User: What is the target?

Advisor: It is an AsnC/Lrp transcription regulator ligand binding domain-containing protein from Candidatus Bathyarchaeota, or possibly one domain of it.

User: Here is its sequence: MVENSIFSEKRQQLIQKVKFCHGNHDGLEKLALLAYVLITVQSGSEREFLKQISKFDEVVEANLVIGENDIVIKIDVKDIAQMDQFLTDKLRVLPDVFLTTTMIITEQIKPKKA

And here is the starting nanobody: DVQLVESGGGLVQPGGSLRLSCAASGRTSDIRLTGWFRQAPGKAREFVVAISRSGSTQDAVSLEGRFTISRDNAKNTVYLQINSLRPEDTAVYYCASAKKYYPFGPPEEEDFDYWGQGTLVTVSS

Predicted structure:
Amino acid sequence: MVENSIFSEKRQQLIQKVKFCHGNHDGLEKLALLAYVLITVQSGSEREFLKQISKFDEVVEANLVIGENDIVIKIDVKDIAQMDQFLTDKLRVLPDVFLTTTMIITEQIKPKKA
Amino acid sequence: DVQLVESGGGLVQPGGSLRLSCAASGRTSDIRLTGWFRQAPGKAREFVVAISRSGSTQDAVSLEGRFTISRDNAKNTVYLQINSLRPEDTAVYYCASAKKYYPFGPPEEEDFDYWGQGTLVTVSS
Repeated sequence: MVENSIFSEKRQQLIQKVKFCHGNHDGLEKLALLAYVLITVQSGSEREFLKQISKFDEVVEANLVIGENDIVIKIDVKDIAQMDQFLTDKLRVLPDVFLTTTMIITEQIKPKKA
Repeated sequence: DVQLVESGGGLVQPGGSLRLSCAASGRTSDIRLTGWFRQAPGKAREFVVAISRSGSTQDAVSLEGRFTISRDNAKNTVYLQINSLRPEDTAVYYCASAKKYYPFGPPEEEDFDYWGQGTLVTVSS
């Protein structure tokens, strides 16, 4: 368990179960957690924020969106500790962040290549 | 453009260990995933292991955890530690890297944009 995590102990146990269930499914042993993070920033700072967030190793996709949130990112981390560190030490310390919502990905379907 | 150079191959005895290195140069900031493939004589090239920029990993289950990947971002180098070497591990080992990483299923050769020339590992009795 990650002490002082933004995730409750019950939620952390569910996240660990997701990692365990993916271990041997595709003939792979995986050490990875994936998540979407929905982000609301100060009006007018969206493009500068996008530039800043895109430099992090954990961020594999970042998009400006129109809706209740301003930016959606997809992150790839190895465990809960890295996810908490990214969210608290890298994301939420950026200027102009008002709200973040994290959604852990539990299952993926491989898309066909273009 | 990105260049990948493998090193560390050689002749080893069964039960031994070996560490392969993959040094990247050029536009290395574009790389999202680095991995290792291997090709034994007369066989198709197969996926071994990969590591993302954030340190997440994917290992082929058939290798029973004997292959450990790690990275040194300061040196733009990825390492493959091979333990408990067996004669069937004899192969040319290739480093490969990709600009895009969608963590779905087993990585396929077509997913990788850059390839090294390979380094030979021979395991003899």

Where is the site?

Advisor: Numbering sequentially along each chain, it covers the target's Leu28–Leu34 strand, nearby Asp76, and loops around Asp57 and Gln108. The nanobody approaches mainly through CDR2 and CDR3. All structures and binding effects here are computed, with no experimental test.

User: What do S54Y and P103Q do?

Advisor: Predicted affinity is far lower, and the candidate has no reliable pose. In the parent, CDR2's Ser54 hydrogen-bonds to target Asp76 and Gln82, while CDR3's Pro103 rests on target Leu34. Tyrosine may be too bulky, or glutamine too polar and flexible. Neither is kept.

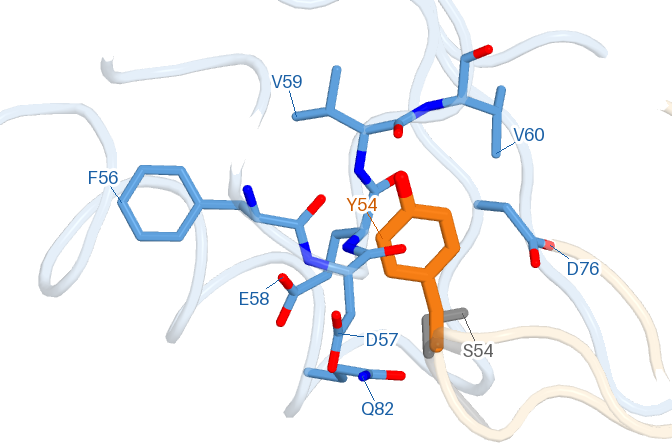
S54Y laid onto the parent's pose near target Glu58, Asp76 and Gln82, with the old side chain gray, the new one orange and target residues blue. The close-ups each come from a single predicted structure, whose polar contacts are dashed; the text follows the consensus of the predictions, so the two can differ.

User: And S56R, in CDR2?

Advisor: It is expected to reduce affinity, so the parent stays. Ser56 sits against target Ala32 and hydrogen-bonds to Asp76. Arginine could in principle pair with that aspartate, but no dependable pose emerges, perhaps for lack of room.

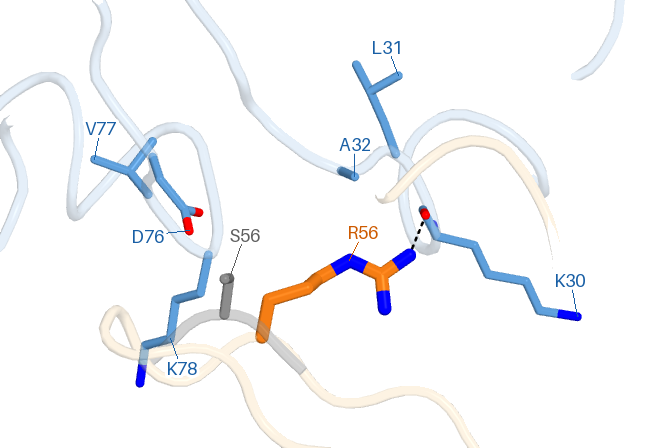
S56R beside target Ala32, Asp76 and Lys78.

User: What about G105L, in CDR3?

Advisor: Predicted affinity is higher, and this candidate becomes the parent. Glycine only grazes the target, whereas leucine lies against its Gln108, Ile109 and Lys110. The binder's Tyr102 also gains contact with Gln108. The added side chain probably helps seat CDR3 along this loop.

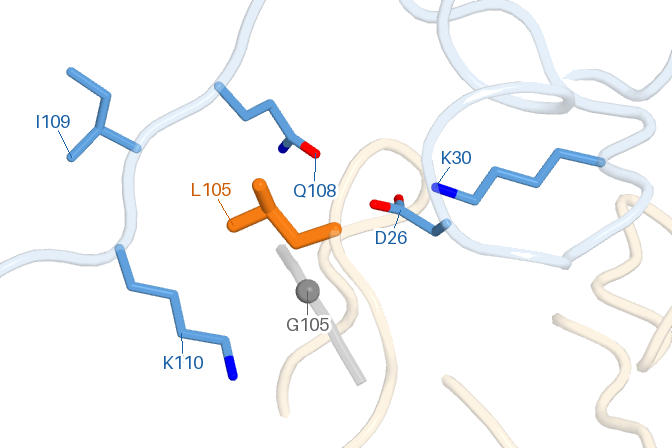
G105L with target Gln108, Ile109 and Lys110.

User: How do R32L, T57Y and Y101K fare together?

Advisor: They are expected to reduce affinity and are dropped. In CDR1, Leu32 loses arginine's hydrogen bonds to the backbone of target Asp57 and Val59. CDR2's Tyr57 adds side-chain contact with target Leu31, and CDR3's Lys101 forms a salt bridge with target Asp76, but the binder's Tyr102 and Leu105 lose contact with Gln108. No single mutation can be blamed.

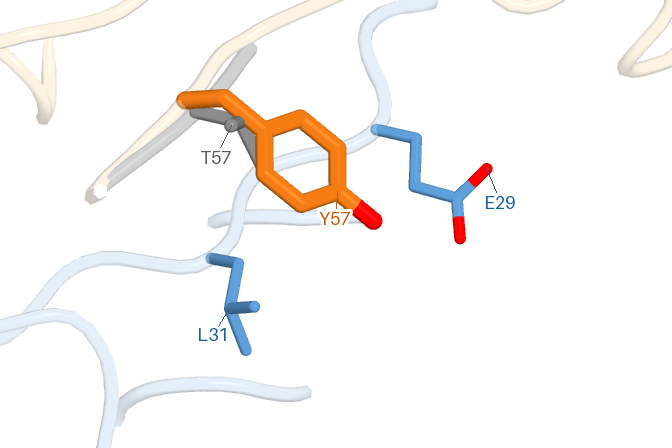
T57Y beside target Glu29 and Leu31.

User: What happens with F104H?

Advisor: Predicted affinity is lower, leaving the parent unchanged. CDR3's Phe104 nestles among target His22, Leu34 and Ile105 through Gln108. Histidine hydrogen-bonds to the backbone of target Ala32 but loses that packing, suggesting the pocket prefers a larger, less polar ring.

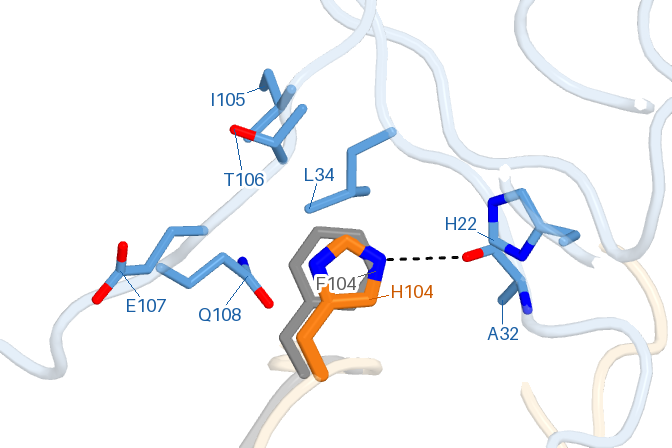
F104H among target His22, Ala32, Leu34 and Gln108.

User: And Y102D?

Advisor: Predicted affinity is about the same, and the parent stays. CDR3's Tyr102 lies against target Gln108, Lys110 and Pro111, while aspartate merely brushes Lys74. Contacts shift elsewhere too, but they do not clearly explain why losing the ring costs so little.

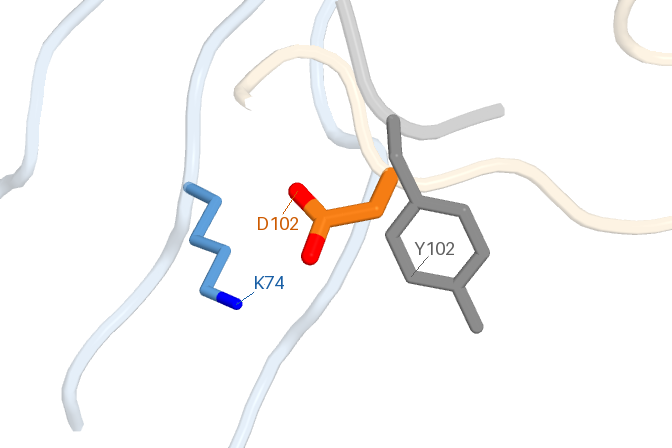
Y102D near target Lys74, with the old binder laid onto the new pose.

User: What about Q58E, F104M and L105G?

Advisor: This candidate is expected to reduce affinity sharply, lacks a credible pose and is discarded. CDR2's Gln58 has little contact to lose, though glutamate brings a negative charge near target Glu29. The other mutations remove the binder's Phe104 ring and Leu105 side chain, plausibly unseating CDR3, but their effects cannot be separated.

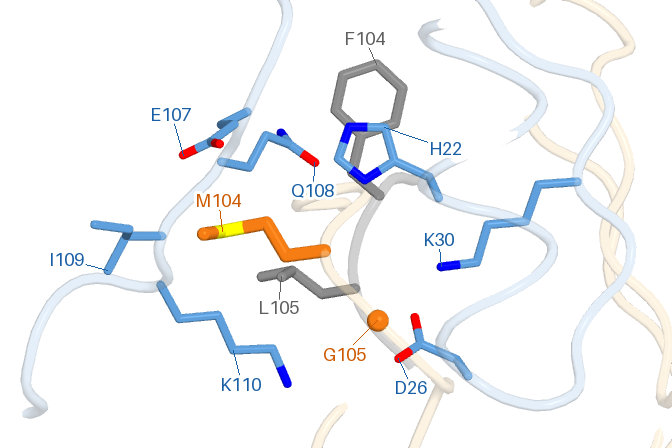
F104M and L105G laid onto the parent's pose, near target His22, Gln108, Ile109 and Lys110.

User: How does Y102F compare with the parent?

Advisor: Its predicted affinity is lower, so it is not kept. Phenylalanine touches the same target residues as tyrosine: Gln108, Lys110 and Pro111. The contacts leave this result unexplained, especially as aspartate is tolerated here.

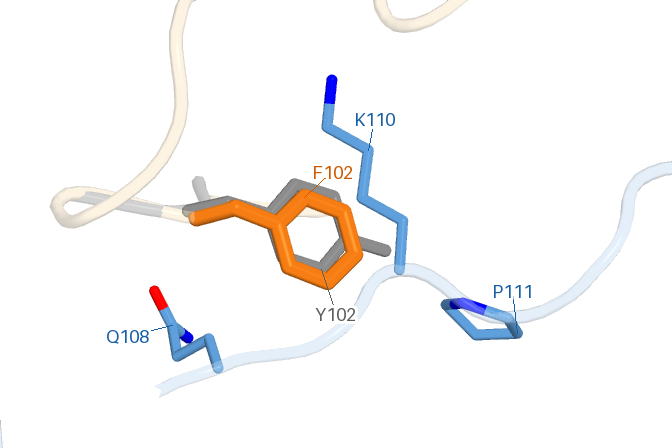
Y102F against target Gln108, Lys110 and Pro111.

User: What do T57P, Y101R and P106E do?

Advisor: Predicted affinity is much lower, with no trustworthy pose, and the parent stands. The binder's Thr57 pairs backbone to backbone with target Leu31, and proline lacks the amide hydrogen such pairing can need. Arginine replaces a ring against target Asp76, and glutamate puts a like charge near target Asp26. Any of these might contribute.

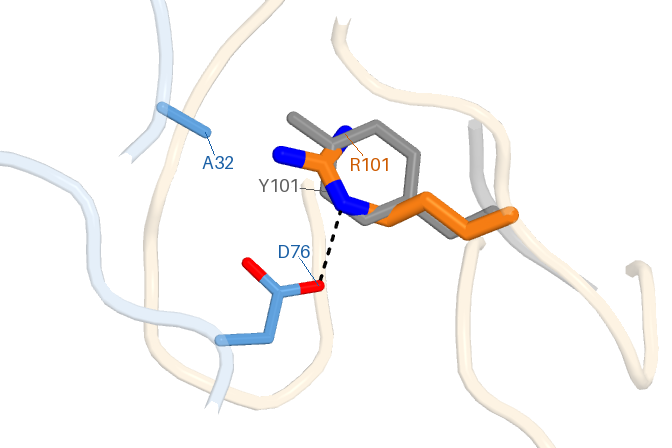
Y101R near target Ala32 and Asp76.

User: And D59S with Y101F?

Advisor: The pair is expected to enhance affinity, and both carry forward. In CDR2, Ser59 keeps the backbone hydrogen bond to target Glu29 while removing aspartate's nearby negative charge. The binder's Phe101 rests against target Asp76 as tyrosine does. Relief of repulsion is a plausible reason, though neither mutation is isolated.

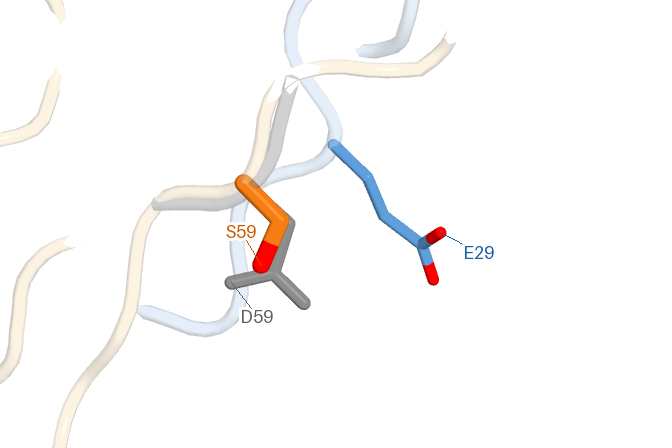
D59S beside target Glu29.

User: What about F104Y?

Advisor: Predicted affinity is higher, making this the new parent. Tyrosine preserves the ring's packing and adds hydrogen bonds to the backbone of target Leu34 and Ile105. Its hydroxyl apparently finds polar partners in a pocket the ring already fits.

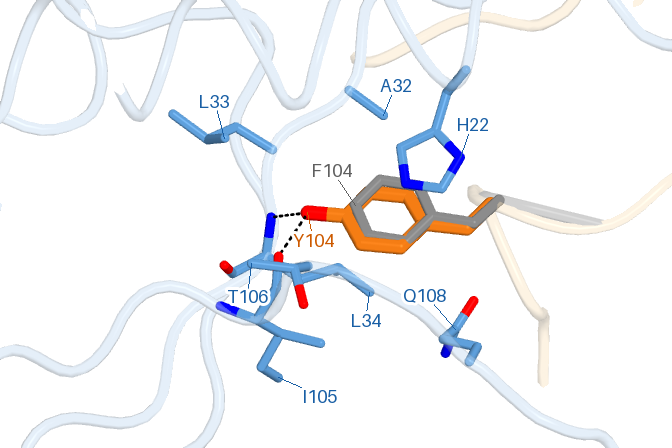
F104Y among target His22, Leu34, Ile105 and Gln108.

User: How do S56V and S59D fare?

Advisor: They are expected to reduce affinity, so both serines stay. The binder's Val56 touches target Ala32, Val77 and Lys78 but cannot make serine's hydrogen bond to Asp76. Its Asp59 has no steady contact, and its Thr57 loses the pairing with target Leu31. Renewed repulsion, the missing hydroxyl or both may loosen CDR2.

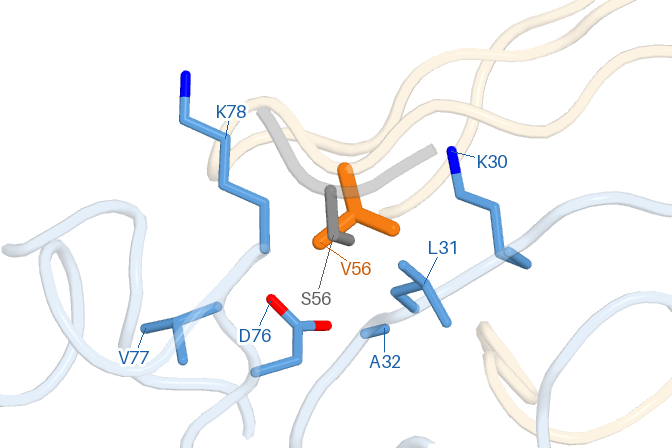
S56V with target Ala32, Asp76, Val77 and Lys78.

User: And Q58I?

Advisor: Predicted affinity barely moves, and the mutation is not adopted. Isoleucine leans on target Leu28 and Lys30, which glutamine only skims. Extra nonpolar contact here seems to add little.

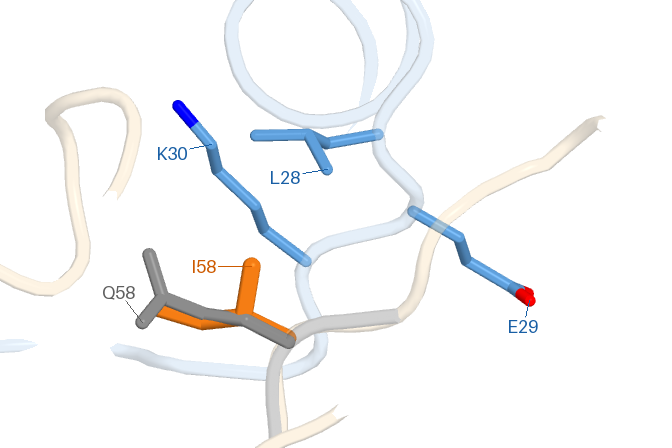
Q58I beside target Leu28, Glu29 and Lys30.

User: What happens with S54G, L105Y and P107Y?

Advisor: Together they are expected to enhance affinity, and all enter the parent. The binder's Tyr105 keeps leucine's packing and adds hydrogen bonds to the backbone of target Gln108 and Lys110. Its Gly54 gives up serine's bonds to target Asp76 but retains the backbone bond to Gln82. Its Tyr107, like proline, hardly reaches target Leu28. Tyr105 offers the clearest rationale, but the credit belongs to the combination.

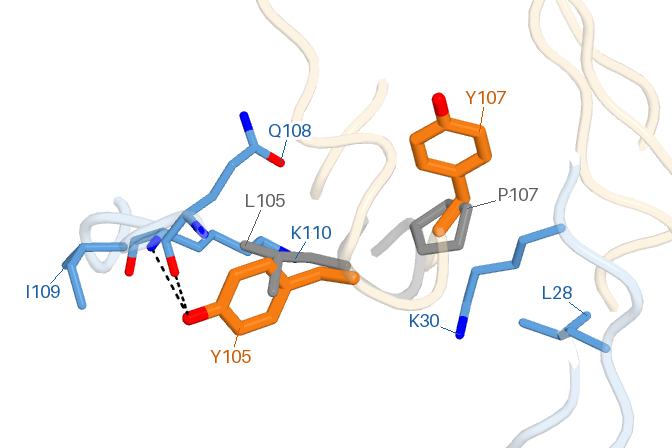
L105Y and P107Y with target Leu28, Gln108, Ile109 and Lys110.

User: What about E110Y, in CDR3?

Advisor: Predicted affinity is essentially unchanged, so glutamate stays. Tyrosine keeps the backbone bond to target Lys113, lies against it and Lys110, and hydrogen-bonds to the latter. These contacts may simply offset losing a negative charge near the lysines.

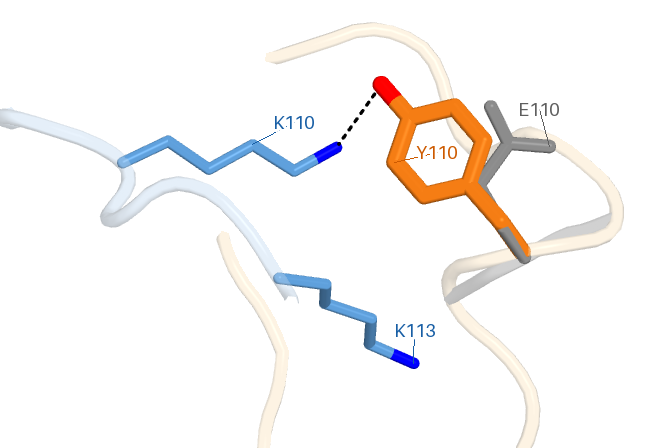
E110Y beside target Lys110 and Lys113.

User: And R32H?

Advisor: It is expected to leave affinity much as it is, and the parent remains. Histidine still touches target Val60 but loses arginine's hydrogen bond to the backbone of target Asp57, suggesting that bond is dispensable.

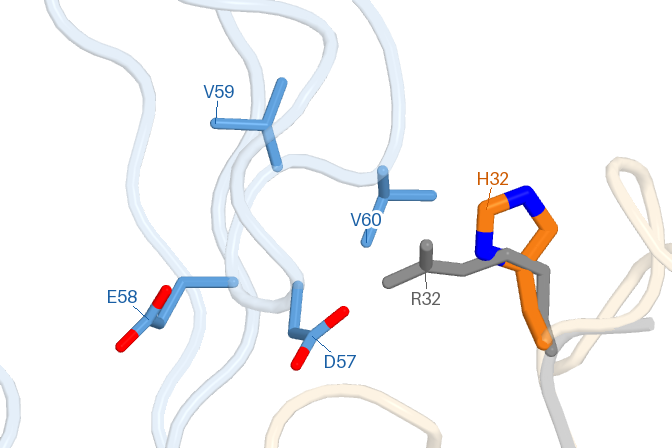
R32H near target Asp57 and Val60.

User: Which design is best overall?

Advisor: The parent carrying S54G, D59S, Y101F, F104Y, G105Y and P107Y. Its predicted affinity is far higher than the starting nanobody's, and its interface is modeled with confidence.

Its sequence is: DVQLVESGGGLVQPGGSLRLSCAASGRTSDIRLTGWFRQAPGKAREFVVAISRGGSTQSAVSLEGRFTISRDNAKNTVYLQINSLRPEDTAVYYCASAKKFYPYYPYEEEDFDYWGQGTLVTVSS

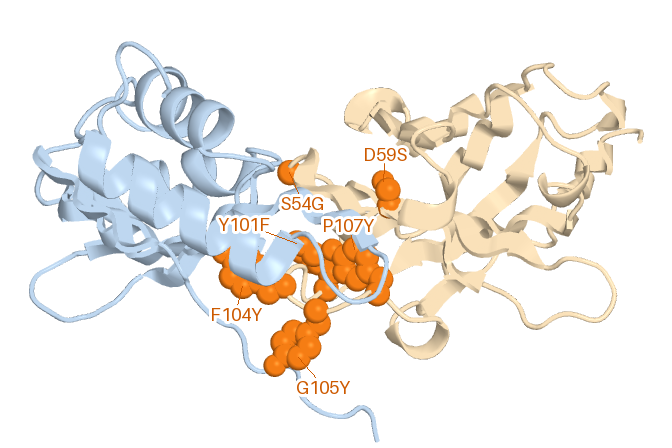
The final complex, with the target pale blue, the binder pale orange and side chains that differ from the start as orange spheres.

User: What does this target want from a binder?

Advisor: The predictions favor CDR3 rings that both pack and hydrogen-bond to the target's backbone: Tyr104 in the pocket by target Leu34 and Ile105, and Tyr105 along target Gln108–Lys110. Binder Phe101 sits against target Asp76.

They also favor backbone pairing of binder Thr57, Ser59 and Val61 with target Leu31, Glu29 and Gly27, with an uncharged residue at binder position 59, a small one at 54 and a small hydrogen-bonding one at 56. Binder positions 32, 58 and 110 tolerate some change without predicted gain.

In the binder, the predictions argue against arginine at 56, phenylalanine at 102 and histidine at 104. Less certainly, since the evidence comes from combined mutations, they disfavor bulk at 54, proline at 57, positive charge at 101 and negative charge beside target Glu29.